Student: The target is Hypoxic response protein 1 from Actinoalloteichus: MTAARHIMTPDPAFLRVEETLHSAVSRIQELDVESMPVCDSDGGLVAMLGQRDIMRQVLAGGLGRERTTIGELDGDKPVSILPDDSAEGLINIMIDHRLRRLPVLDGSRLIGVVSLAAAGEAMPDGDVALLIEALSIP

The starting antibody Fv is: VH: DVQLQQSGAELVRPGASVKLSCKASGYTFTDYVNHWVKQTPVHGLEWIGAILPELDFIAYSQKFKGKATKTADKSSSTAYMELRSLTSEDSAVYYCTIQNTRGPPEEYWGQGTLVTVSS VL: DIVMTQSPKSMSMSVGERVTLSCKASENIRNYLSWYQQKPEQSPKLLIYGASTRATGVPDRFTGSGSATDFTLTLSSVQAEDLADYYCGQVYDGQLTFGAGTKLELK

Predicted structure:
Amino acid sequence: MTAARHIMTPDPAFLRVEETLHSAVSRIQELDVESMPVCDSDGGLVAMLGQRDIMRQVLAGGLGRERTTIGELDGDKPVSILPDDSAEGLINIMIDHRLRRLPVLDGSRLIGVVSLAAAGEAMPDGDVALLIEALSIP
Amino acid sequence: DVQLQQSGAELVRPGASVKLSCKASGYTFTDYVNHWVKQTPVHGLEWIGAILPELDFIAYSQKFKGKATKTADKSSSTAYMELRSLTSEDSAVYYCTIQNTRGPPEEYWGQGTLVTVSS
Amino acid sequence: DIVMTQSPKSMSMSVGERVTLSCKASENIRNYLSWYQQKPEQSPKLLIYGASTRATGVPDRFTGSGSATDFTLTLSSVQAEDLADYYCGQVYDGQLTFGAGTKLELK
């Protein structure tokens, strides 16, 4: 059984709540990822910042340099997984929530991120195709 | 002060492409989000996508991926949208609109460009 | 996808009457809702953002309210210049999605 700890990227790049939205967008694009974890000063996960959250702020017309730190975004509570969650379990979570990256928490501490690519490599080819179809639906 | 001037009306054949323009003046182009919006009597207002030039960030509505390509020319303060493989369903008024990224939200809309696709 | 349902499709009113327009979202969009006015032969104009905040220059007779899934735009005393199409739009899912609109006509 393949567990999340075995397929995750350990010690993932993350954003701090005091970073600006502009800095966050730049880092997400530079790393070519769909989302990034956001952590507080204690290393606790606060959010997974993705394109949806960025566009929500931009389209709502509330974007201002001093007022658009990541901590100021009114985001949803992050969906997370445990290190011992199975690959099949985390894929169901990805499908159910339409997420392509999941944070792995040990207690409250962020220890890794599982990507769609890593989950696909851990699965038979048929399951990869199913995962792609589920995440591509409207 | 802020002005958006859209290109003129287009009469085109099915299967062709058209490139619409929206020239901005009276503001710093990179301080605004640029949107394109389609309007028809049947479907009302439909958002096509946005460009935030300051961040080189582009978003498309899912419906218009593959149909529309948006670009911006910072040196001329002009946003562009190309519609390809036109059909009668693409006949519409197309608006460009901008929205400030700083301070209270304000939106400015261009006059609209009528695109008519007919055989 | 989030569906925005506006009702009624049209409404006939006399000047001075109170009007309430409805916009319902297919899922919880919190307060990420805007209202737009489009007069005949004109471009749309932002009236309300954040569900309840008036845009600059919008008269006090326009009031937005609601949250989550049920939203209303209220005109306390309709004026002749308020005859227009009214659209709601949401941005909660990172896309701008409009309702089909409500046409406000003079009786």

Tutor: Every structure and binding outcome here comes from computation, not from experiment.

Student: Numbering each chain sequentially, with H: for heavy, L: for light and no prefix for the target, what does L:V91A do?

Tutor: Computed binding stays about level. In CDR-L3, valine rests against L59 and A60 on a target helix, while alanine reaches only L59. Framework residue H:W47 picks up M55, which may compensate. The starting design remains the running best.

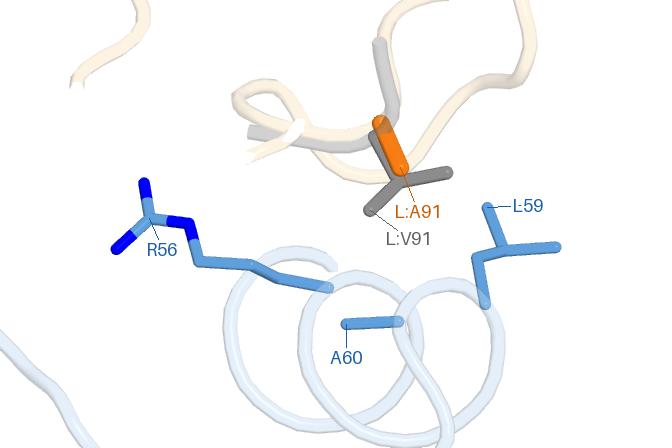
L:V91A beside R56, L59 and A60, with the old side chain gray, the new one orange and target residues blue. The close-ups each come from a single predicted structure, whose polar contacts are dashed; a bond that most other predictions lack is treated as absent in the text.

Student: What about H:F57Y with H:R102E?

Tutor: That brings a predicted gain, and this variant becomes the running best. In CDR-H2, tyrosine keeps phenylalanine's contacts with Q51 and M55, trades I54 for V25 and Q29, and hydrogen-bonds to Q51. In CDR-H3, an arginine that only grazes the target loop around R65 gives way to a glutamate that forms a salt bridge with R65. Both make chemical sense, but neither can be credited alone.

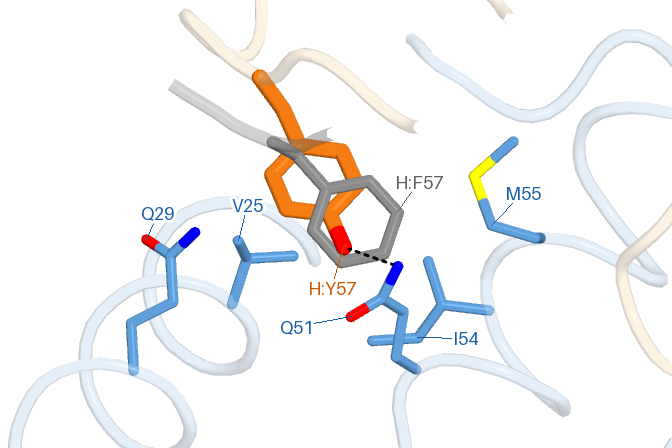
H:F57Y among V25, Q29, Q51, I54 and M55.

Student: And H:Y57L together with L:Y92V?

Tutor: The prediction hardly moves, so neither is kept. Leucine holds Q51 and M55 but gives up V25, Q29 and the hydrogen bond. L:V92 loses tyrosine's bond to D76, stays against R56 and bonds to it through the backbone. The H:E102 salt bridge also disappears. The contacts don't explain why these losses cost so little.

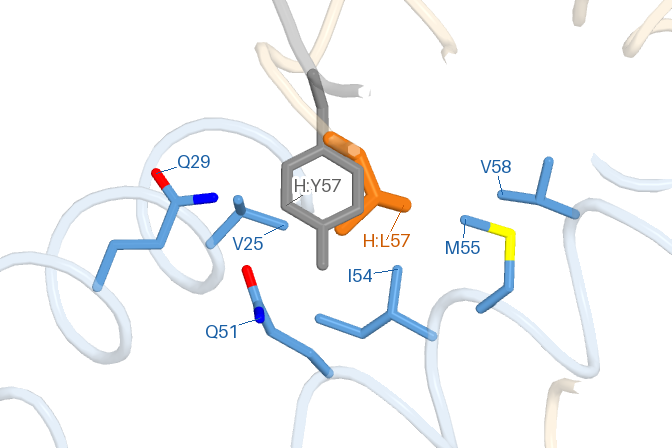
H:Y57L with V25, Q29, Q51 and M55.

Student: How does L:G94E fare?

Tutor: Computed binding goes down sharply. This CDR-L3 glycine lies just at the edge of contact with R52, M55, R56 and L59. Glutamate presses against R52 without forming a salt bridge, while H:W47 loses L59 and H:L52 loses V58. There may be too little room for a side chain here.

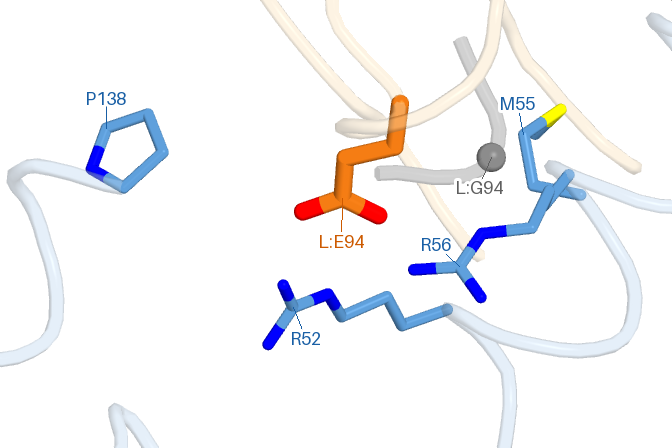
L:G94E near R52, M55 and R56.

Student: Suppose we combine L:Y32W and L:Y92F?

Tutor: The modelled interaction gets weaker. Tryptophan in CDR-L1 still covers R56 and A60 but lacks tyrosine's hydrogen bonds to Q57 and D74. L:F92 keeps R56, adding a backbone bond, but has no hydroxyl for D76. The pose shifts too. Lost polar contacts or the bulkier ring could be responsible.

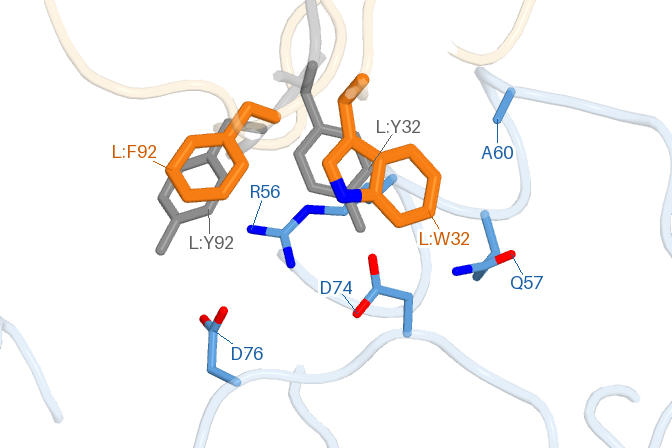
L:Y32W and L:Y92F with R56, Q57, A60, D74 and D76.

Student: What happens with H:Y57W?

Tutor: It is roughly a tie in computed binding, and tyrosine stays. Tryptophan also hydrogen-bonds to Q51 and touches V25 and M55, exchanging Q29 for I54. This helical surface seems to accept either ring.

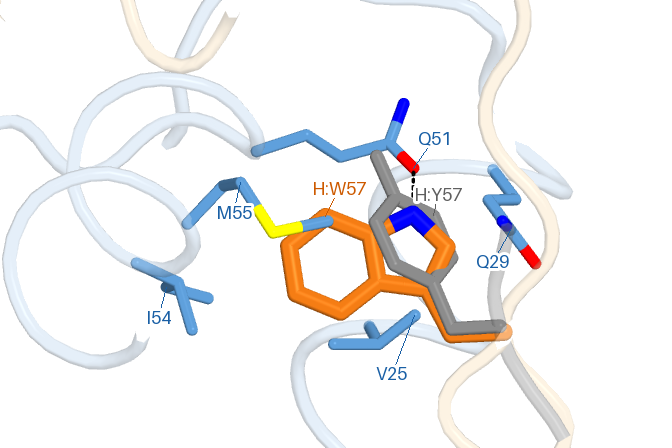
H:Y57W alongside V25, Q29, Q51, I54 and M55.

Student: And H:E54D paired with L:Y32R?

Tutor: That gives a predicted loss. In CDR-H2, the shorter aspartate leaves R65 and E66 and hydrogen-bonds to the target's H22. L:R32 makes a salt bridge with D74 but surrenders tyrosine's packing against R56 and A60, and H:Y57 loses its bond to Q51. A charge pair may be a poor substitute for the ring, though this variant cannot separate the two changes.

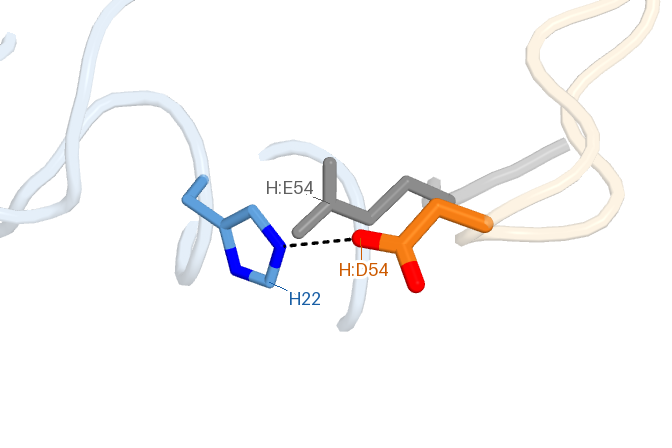
H:E54D near the target's H22, with the old binder laid onto the new pose.

Student: What comes of H:Q99V plus H:N100A?

Tutor: The modelled interaction is essentially unchanged, and the running best stands. Valine cannot make glutamine's hydrogen bond to the L59 backbone, and alanine, like the asparagine it replaces, only brushes the loop at G62. Their CDR-H3 neighbour H:T101 gains a backbone bond with G64, perhaps offsetting the missing one.

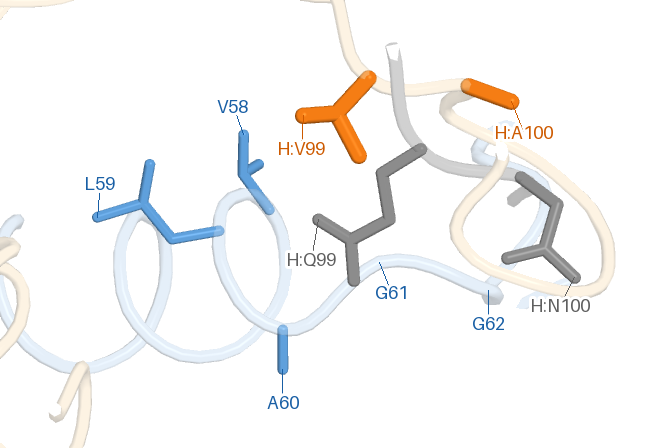
H:Q99V and H:N100A along the target stretch from V58 to G62.

Student: How about H:L52I with L:G94P?

Tutor: A large predicted loss follows. Isoleucine touches M55 and V58 just as leucine does. Proline comes up against R52, which glycine scarcely reaches, and H:Y57 loses V25 and its bond to Q51. Given the glutamate result, proline is the likelier cause, although it isn't isolated here.

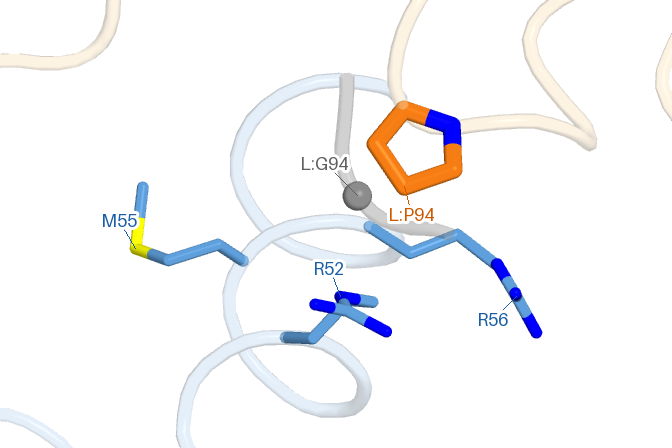
L:G94P beside R52, M55 and R56.

Student: What does H:E106R do?

Tutor: Computed binding holds steady, and the change is not carried forward. Neither side chain at this CDR-H3 position makes lasting contact with the target, which probably explains why reversing the charge matters so little.

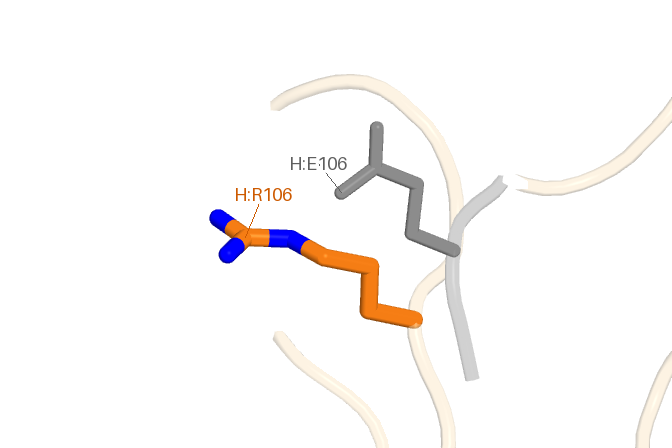
H:E106R, with no target residue close enough to draw.

Student: And H:E54A?

Tutor: Computed binding goes up, making this the running best. Glutamate hydrogen-bonds to the backbone of E66 but also places its negative charge near that residue's own. Alanine keeps contact with R65 and E66 without the charge, so relief of repulsion is a plausible reason. Elsewhere, H:N100 gains hydrogen bonds to G62, while L:Y32 loses those to Q57 and D74.

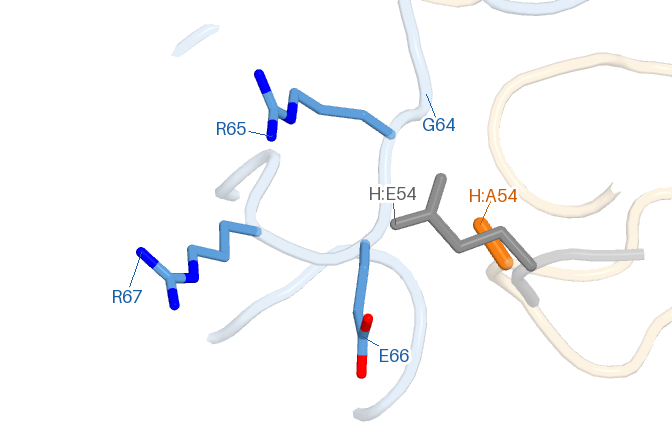
H:E54A next to G64, R65, E66 and R67.

Student: Where does L:G94S lead?

Tutor: The modelled interaction gets much weaker. Serine turns glycine's glancing contact with R52 into packing and a hydrogen bond to its backbone. Yet the pose shifts, H:L52 loses V58, and H:L55 leaves the target's L21 and H22. Even a small side chain appears to disturb the fit, or the loop may need glycine's backbone freedom.

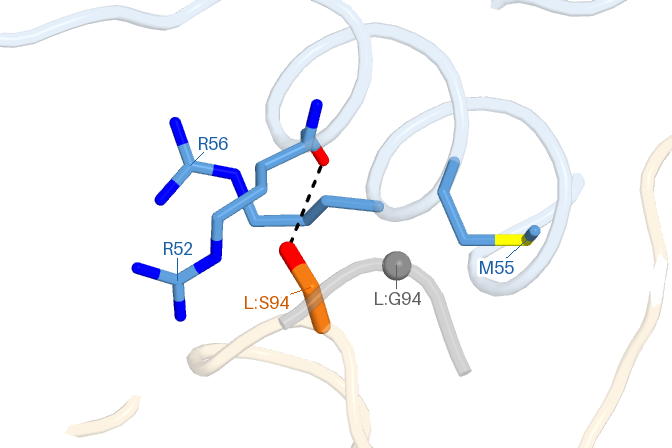
L:G94S with R52, M55 and R56.

Student: What is the effect of L:Y32H?

Tutor: Computed binding goes down steeply. The smaller, more polar ring keeps A60 but loses R56. The binder moves, breaking the bonds from H:Y57 to Q51 and from H:Q99 to L59. Tyrosine's own hydrogen bonds are already absent in the running best, which suggests that its packing helps hold the pose.

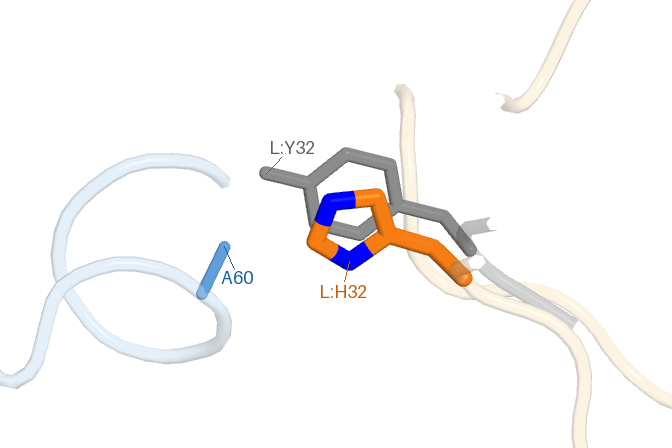
L:Y32H near A60, with the old binder laid onto the new pose.

Student: And H:N100P?

Tutor: The result is a predicted loss. Asparagine now bonds to the G62 backbone through both its side chain and its own backbone, whereas proline only skims G62. Proline has neither a backbone NH nor a polar side chain, and it may also constrain the loop. The earlier alanine variant may be tolerated because its parent has no such bonds to lose.

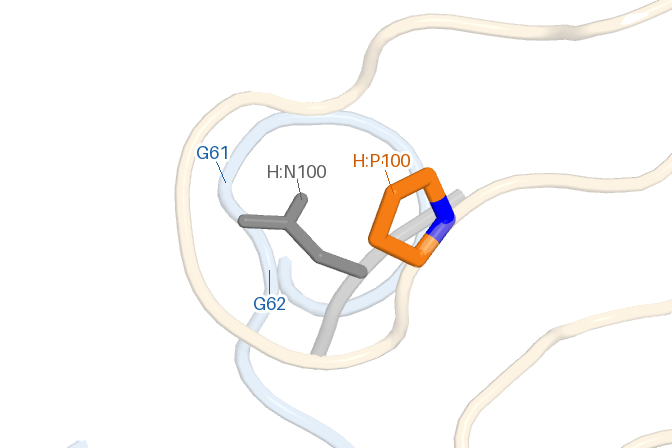
H:N100P beside G61 and G62.

Student: Which design is best overall?

Tutor: The one carrying H:E54A, H:F57Y and H:R102E: VH: DVQLQQSGAELVRPGASVKLSCKASGYTFTDYVNHWVKQTPVHGLEWIGAILPALDYIAYSQKFKGKATKTADKSSSTAYMELRSLTSEDSAVYYCTIQNTEGPPEEYWGQGTLVTVSS VL: DIVMTQSPKSMSMSVGERVTLSCKASENIRNYLSWYQQKPEQSPKLLIYGASTRATGVPDRFTGSGSATDFTLTLSSVQAEDLADYYCGQVYDGQLTFGAGTKLELK

Its predicted binding is far stronger than the starting design's, with moderate confidence in the modelled interface.

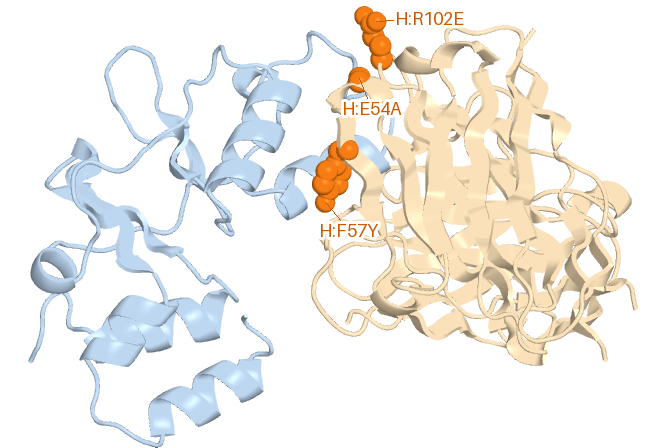
The final complex, with the target pale blue, the binder pale orange and the changed side chains as orange spheres.

Student: So what does this target want from a binder?

Tutor: The predictions favor hydrophobic and aromatic cover for the helix spanning Q51 to A60: H:L52 on M55 and V58, H:W47 and L:V91 on L59, and L:Y32 and L:Y92 on R56. Tyrosine suits H:57, though tryptophan does about as well, as does leucine in a paired change.

Along the following loop, they favor hydrogen bonds from H:N100 and H:T101 to the target backbone, and a small, neutral residue at H:54 beside E66. Glutamate at H:102 complements R65, although its separate contribution is uncertain.

Above all, they favor keeping glycine at L:94 and tyrosine at L:32, since every variant replacing either loses computed binding. They also argue against proline at H:100 and an acidic side chain at H:54.